# Design review: a nanobody against Nesterenkonia ketohydroxyglutarate aldolase

The nanobody covers a surface of Nesterenkonia ketohydroxyglutarate aldolase formed by two helices and their adjoining loops, where acidic side chains lie beside small polar and nonpolar ones. Every structure and every effect on binding described here is a computed prediction, not a measurement.

Target sequence: MTEQEWVVTVADVYLTHLDDVIADLESVGFRPSGVLRSLGQVTGCTSAAHASADSVRGALASVTGVTAVDAVHRYRAAPPDADIQ

Starting nanobody, numbered sequentially along the chain: QVQLQESGGGLVQAGGSLRLSCAASGRTISTYHVGWFRQAPGKEREFVATVLARTDAVVYADFVKGRFTLSRDNAKNMVYLQMNSLKPEDTAVYYCGAIERGKNIYNEEYYAYWGQGTQVTVSS

Modelled complex:
């Protein structure tokens, strides 16, 4: 079973309801690992065994308040470039 | 207490359509996610689709591929599964279930309430 890590971005107007957004994310299989309230971002993972990465991204994106869902990519000993930001 | 009752199942030819309904009794269902699972003979019950509480966002299983549409009518306490382009592989008993927010909608064990099921049979 392979886990995929995600960064989920939440709209500013939903930051006062972030716990609700997180609960809805958990309902679609997301396991939160970190919350960056000033950035409106939630980090966490899902298991790939249930669906393709595209389907999982779509489920996360369907949660009200979510504006972006970005996969976390891990590279073997690659030069640090775009990942610095 | 929440009671769920499915309807709309039946026999249909491949390529046809059916609309399943799930009627909820109890005025507190609005805080639950409501979804459909199906079980073919000799197989485990599998997730089909769930509409999320409060937001009406819908999550579909991959095999649906745009053929089914799930919707909720809160005024009538009804959930509908419109099934189009039906295939023989869709033959199963379809169960409506309700699950609390925050629990994994893919795991049938977390659903607190279930209907009795409605048979869908798709002939080739």
């Amino acid at each position: 079973m392979t886990e995929q890590e995600w960064v989920v971005t939440v709209a500013d107007v939903y930051l006062t309801h972030l716990d609700d957004v997180i609960a809805d994310l958990e309902s679609v299989g997301f396991r939160p690992s970190g919350v960056l309230r000033s950035l409106g971002q939630v980090t966490g993972c899902t298991s790939a065994a249930h669906a393709s990465a595209d389907s999982v991204r779509g489920a996360l994106a369907s949660v009200t308040g979510v504006t972006a869902v970005d996969a976390v990519h891990r590279y073997r000993a690659a030069p640090p470039d775009a990942d610095i930001q | 207490q929440v009671q769920l009752q499915e309807s709309g199942g039946g026999l249909v030819q491949a390529g046809g359509s059916l609309r399943l309904s799930c009627a909820a009794s109890g005025r507190t269902i609005s805080t639950y996610h409501v979804g459909w699972f199906r079980q073919a003979p000799g197989k485990e019950r599998e997730f089909v689709a769930t509409v999320l509480a409060r937001t009406d966002a819908v999550v579909y299983a991959d095999f649906v591929k745009g053929r089914f549409t799930l919707s909720r009518d809160n005024a009538k306490n009804m959930v509908y599964l419109q099934m189009n382009s039906l295939k023989p592989e869709d033959t199963a008993v379809y169960y409506c279930g309700a699950i609390e927010r925050g629990k994994n909608i893919y795991n049938e064990e977390y659903y607190a309430y279930w209907g009795q099921g409605t048979q869908v049979t798709v002939s080739s």

One target helix presents Asp20, Asp24, Ser27 and Val28. In the binder's CDR3, Arg101 forms salt bridges with the aspartates, the backbone of Gly102, Lys103 and Ile105 hydrogen-bonds to the serine, and Tyr106 rests against the valine. His33 in CDR1 also bonds to the serine. Along the other helix and the loop after it, binder Val59, Ala57 and Thr55 in CDR2 meet target Ala59, Ser62 and Thr64 respectively, while framework Asp62 hydrogen-bonds to target Ser55.

Each mutant is made from, and compared with, the best nanobody so far, called the reference. All changes are in the binder.

## CDR2 and the contact with target Val28

Changing Leu52 to Ser in CDR2 is predicted to impair binding. The leucine only grazes target Val63, yet the mutant cannot be placed reliably on the target. So light a contact hardly explains the loss, and the leucine's nonpolar bulk may help shape the loop itself.

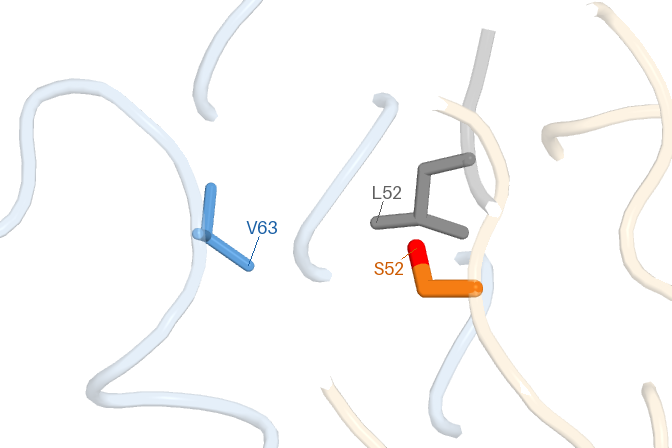
Leu52 to Ser is shown near target Val63, with the old side chain in gray, the new one in orange and the target residue in blue. Dashes in these pictures mark polar contacts in a single prediction; a bond that most other predictions lack is treated as absent in the text.

Tyr106 to Lys, in CDR3, is predicted to destabilize the complex. The tyrosine ring lies against target Val28, whereas the lysine mutant has no dependable binding geometry. A flexible, charged chain is probably a poor substitute for a ring over this nonpolar spot.

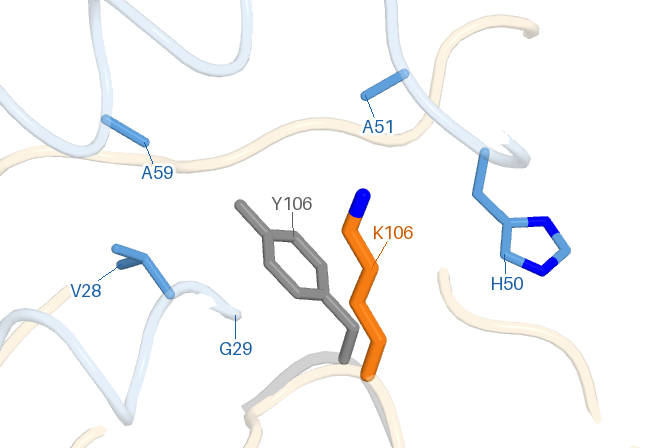
Tyr106 to Lys is shown with target Val28, Gly29, His50, Ala51 and Ala59.

With Val58 to Leu in CDR2, predicted binding is essentially unchanged. Either side chain only brushes target Ser62, so the extra carbon seems to find no use. The starting design remains the reference.

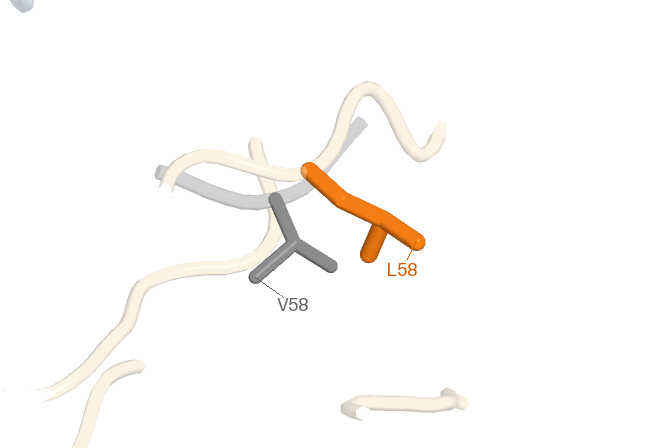
Val58 to Leu is shown, with no target residue near enough to draw.

## The faces of the two helices

Gly102 to Lys, in CDR3, is predicted to improve binding. The backbone hydrogen bond to target Ser27 survives, and the new side chain lies against target Ala23. The likely benefit comes from lysine's hydrocarbon stem, which can cover a methyl group that glycine has no side chain to reach. Lys102 is carried forward.

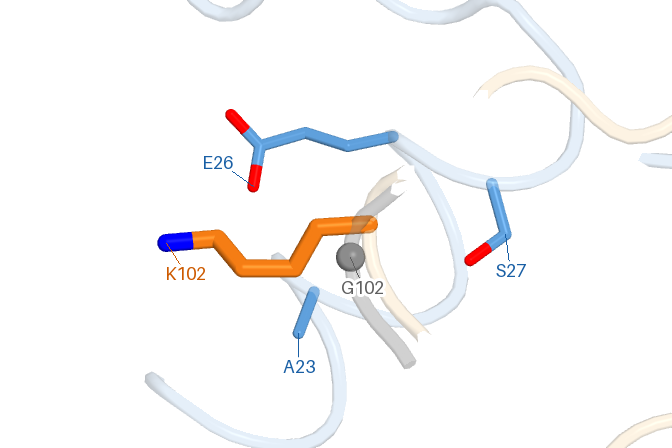
Gly102 to Lys is shown beside target Ala23, Glu26 and Ser27.

In CDR2, Val59 to Ile is predicted to stabilize the complex. Valine contacts target Ala59, while isoleucine also reaches target Val28 and so spans both helices. This wider nonpolar contact appears to outweigh the loss of close packing between binder His33 and target Ser27. Ile59 joins the reference.

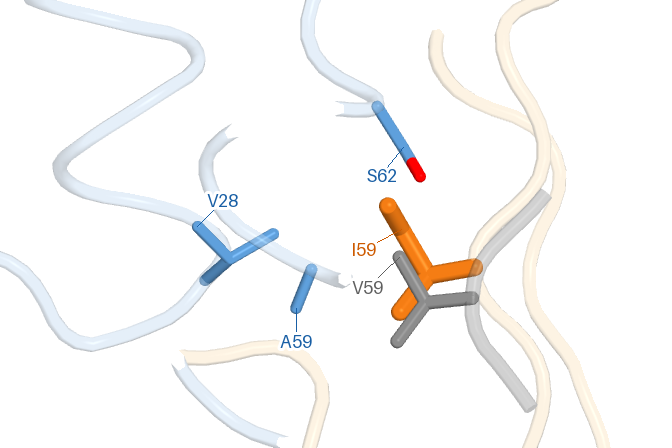
Val59 to Ile is shown with target Val28, Ala59 and Ser62.

The nearby CDR2 change Ala57 to Val is predicted to impair binding severely. Alanine skims target Ser62 and Thr64; valine presses against target Ala59 and Ser62, and the nanobody shifts. Binder Leu52 and Ile105 gain contact with target Val28, and binder Tyr106 with target His50. However, Leu52 leaves target Asp24, and binder Thr55 loses both its hydrogen bond and its packing with target Thr64. In this reference, the added bulk seems to fit only at the price of a poorer overall position, and Ala57 stays.

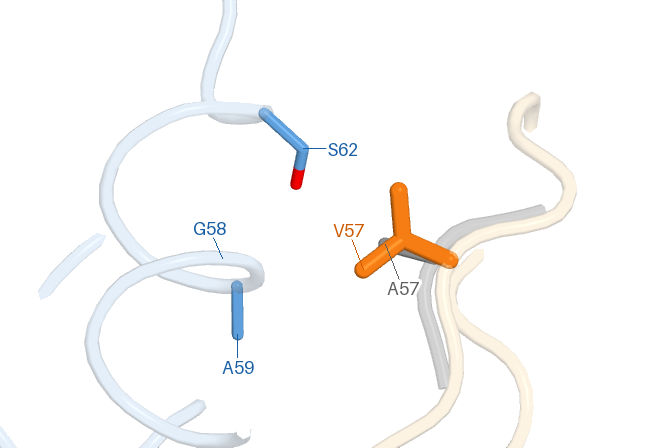
Ala57 to Val is shown with target Gly58, Ala59 and Ser62, with the old binder laid onto the new pose.

Tyr106 to Arg is predicted to destabilize the complex greatly. The CDR3 ring that covers target Val28 is gone, and no trustworthy arrangement of the two proteins emerges. Together with the lysine result, this suggests that the site suits an aromatic surface better than a long, positively charged chain.

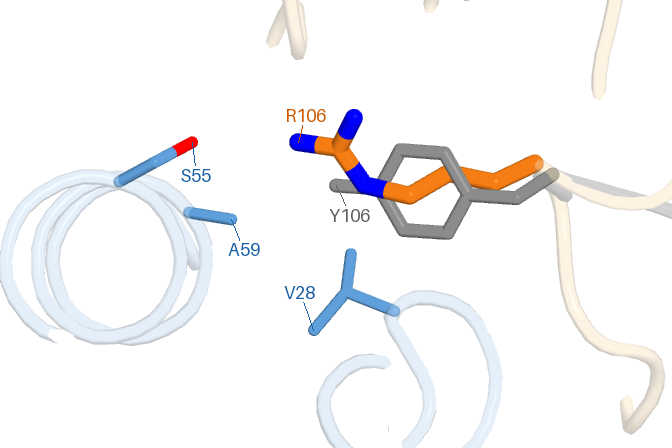
Tyr106 to Arg is shown with target Val28, Ser55 and Ala59, with the mutant laid onto the reference pose.

One residue earlier in CDR3, Ile105 to His is predicted to impair binding sharply. Isoleucine sits against target Ser27, and their backbones share a hydrogen bond; the mutant's placement is uncertain. Histidine has the same backbone groups, so the branched, nonpolar side chain may be what seats this stretch of loop on the helix.

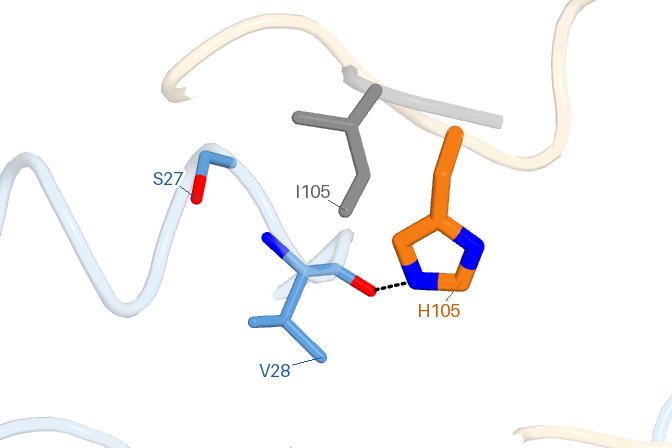
Ile105 to His is shown next to target Ser27 and Val28.

Arg101 to Leu, also in CDR3, leaves the predicted stability of the complex about where it is. Arginine forms salt bridges with target Asp20 and Asp24 and a hydrogen bond to the Asp20 backbone. Leucine makes only a glancing contact with target Ser27, while binder Lys102 gains contact with target Glu26. The salt bridges may be worth little on balance, as is common where water competes for the charges. The reference keeps Arg101.

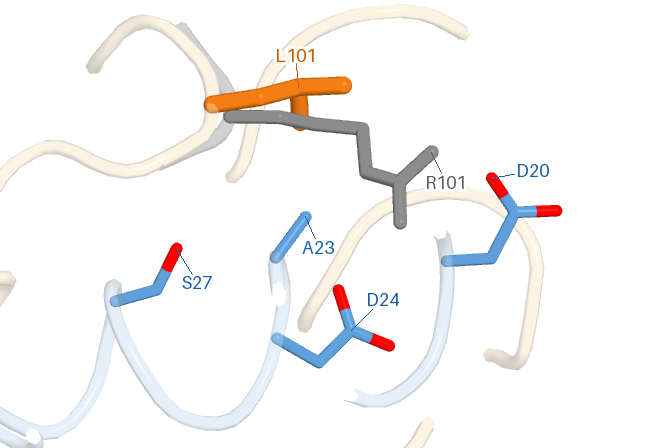
Arg101 to Leu is shown with target Asp20, Ala23, Asp24 and Ser27.

## The target loops at His50 and Thr64

Changing Tyr106 to Trp is predicted to stabilize the complex. Tyrosine contacts target Val28 alone. Tryptophan keeps that contact, hydrogen-bonds to the Val28 backbone and extends across target His50, Ala51, Ser55 and Ala59. Around it, binder His33 regains its packing with target Ser27, binder Ile105 reaches target Val28, and binder Asn107 meets target His50. The indole, a broad ring system with an NH donor, appears well matched to a site lined with small side chains and accessible backbone. This mutant becomes the reference.

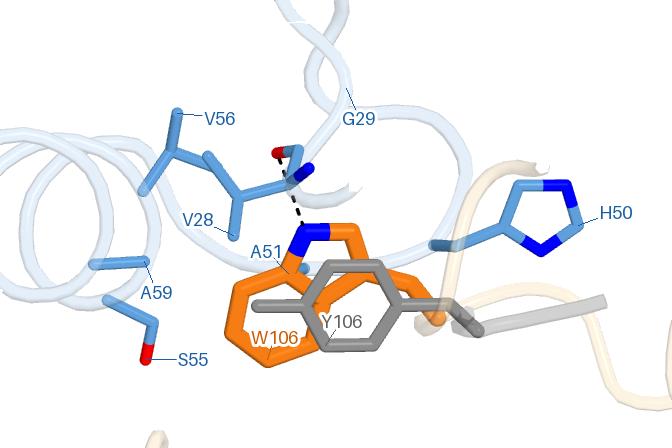
Tyr106 to Trp is shown among target Val28, Gly29, His50, Ala51, Ser55, Val56 and Ala59.

Made again in this reference, Ala57 to Val is predicted to be roughly neutral for binding. Alanine's faint contacts with target Ser62 and Thr64 give way to a firmer one with Ser62, and binder Trp106 reaches target Val56. In exchange, binder Leu52, Arg54 and Thr55 lose their packing with target Asp24, Asp20 and Thr64 respectively. Only Trp106 distinguishes this mutant from the earlier valine mutant, so its broader hold plausibly lets the interface tolerate the bulk. The change is not kept.

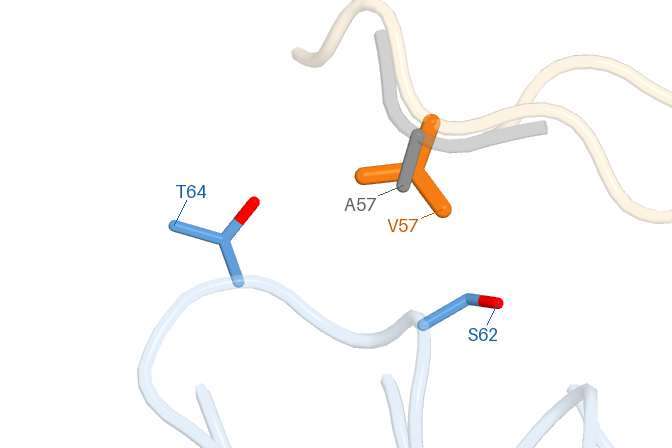
Ala57 to Val is shown with target Ser62 and Thr64.

## The binder loops around target Asp24 and Ser27

Lys103 to Pro, in CDR3, is predicted to destabilize the complex severely. In the reference, the lysine has only marginal contact with target Ser27, but the proline mutant settles into no reliable position. The cause may lie in the backbone: proline restricts its angles and removes its NH, which could distort the loop that runs over the serine.

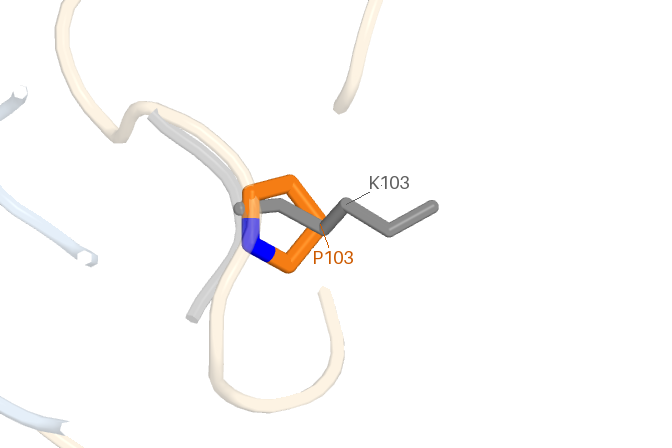
Lys103 to Pro is shown, with no target residue close enough to appear.

Near the end of CDR3, Ala112 to Asp makes no appreciable difference to predicted binding. Neither residue has a lasting contact with the target, which probably explains why the added charge is tolerated. The reference is unchanged.

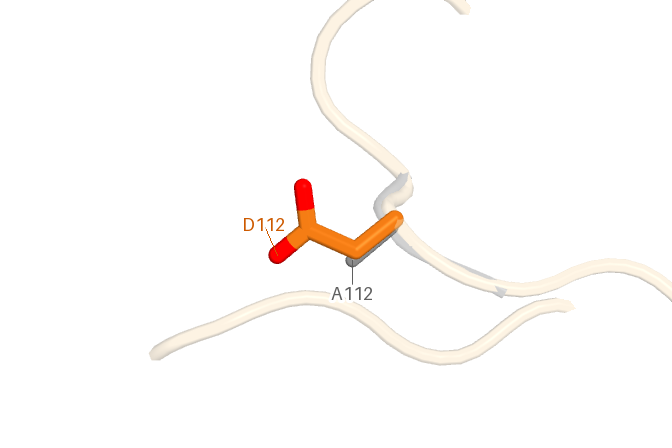
Ala112 to Asp is shown, with no target residue in drawing range.

Leu52 to Asn is predicted to impair binding greatly. In this reference the CDR2 leucine rests against target Asp24, and the mutant yields no credible bound arrangement. Both serine and asparagine fare worse than leucine here, which suggests a need for nonpolar bulk even beside an acidic target residue.

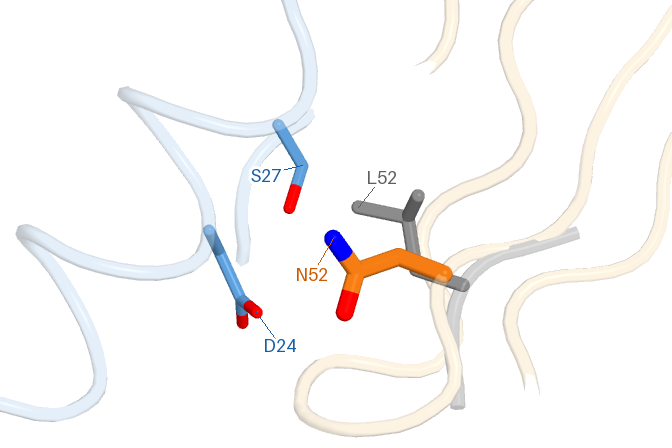
Leu52 to Asn is shown with target Asp24 and Ser27, with the mutant laid onto the reference pose.

In CDR1, His33 to Asn is predicted to improve binding. Asparagine keeps the hydrogen bond to target Ser27 while giving up the ring's packing against it. The new contacts appear in CDR2, where binder Arg54 settles against target Val21 and Asp24 and hydrogen-bonds to the backbone of target Thr64. The smaller side chain may let the neighboring loop sit more snugly. Asn33 is adopted.

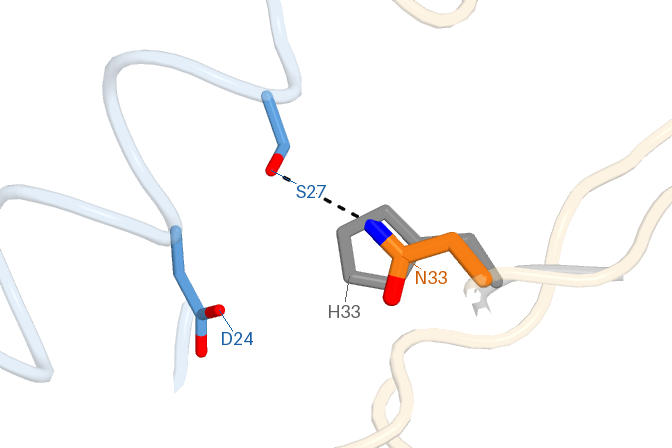
His33 to Asn is shown near target Asp24 and Ser27.

Arg101 to Phe is predicted neither to stabilize nor to destabilize the complex noticeably. The salt bridge to target Asp24 and the hydrogen bond to the target Asp20 backbone disappear, and the ring just grazes target Ser27. Elsewhere, binder Asp62 gains a hydrogen bond to target Ser52, while binder Asn107 loses one to target His50. As with leucine, the arginine's polar contacts look dispensable, but replacing them brings no gain and Arg101 stays.

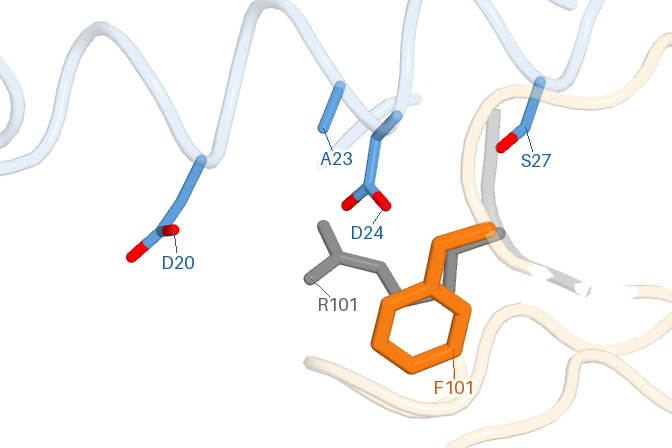
Arg101 to Phe is shown with target Asp20, Ala23, Asp24 and Ser27.

## The interface as a whole

The best design combines His33 to Asn, Val59 to Ile, Gly102 to Lys and Tyr106 to Trp. Together these changes are predicted to improve binding greatly over the start, and the interface is modelled with confidence.

Final nanobody: QVQLQESGGGLVQAGGSLRLSCAASGRTISTYNVGWFRQAPGKEREFVATVLARTDAVIYADFVKGRFTLSRDNAKNMVYLQMNSLKPEDTAVYYCGAIERKKNIWNEEYYAYWGQGTQVTVSS

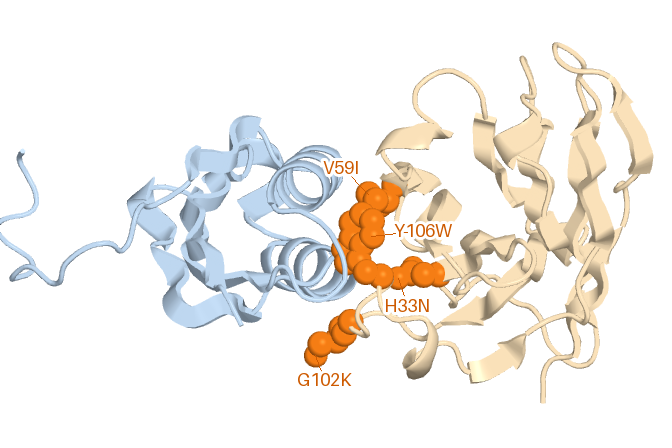
The whole final complex is shown with the target in pale blue, the binder in pale orange and the side chains that differ from the start as orange spheres.

The predictions favor a binder centered on target Ser27 and Val28. The serine takes hydrogen bonds from the binder backbone at positions 102 and 105 and from a compact polar side chain at 33. The surface around the valine favors branched nonpolar residues at binder 59 and 105, and a large aromatic at 106 that reaches the target's His50 loop and second helix. A long side chain at binder 102 covers target Ala23 and Glu26. In CDR2, Leu52 supplies nonpolar bulk, while Arg54 and Thr55 engage target Asp24 and Thr64, although no mutant tests those last two binder residues directly.

The predictions disfavor positive charge in place of the ring at binder 106, small polar residues at 52, histidine at 105 and proline at 103. Binder position 57 is best left small, since valine there is neutral at best. Positions 58, 101 and 112 tolerate the changes tried, with no predicted gain in binding.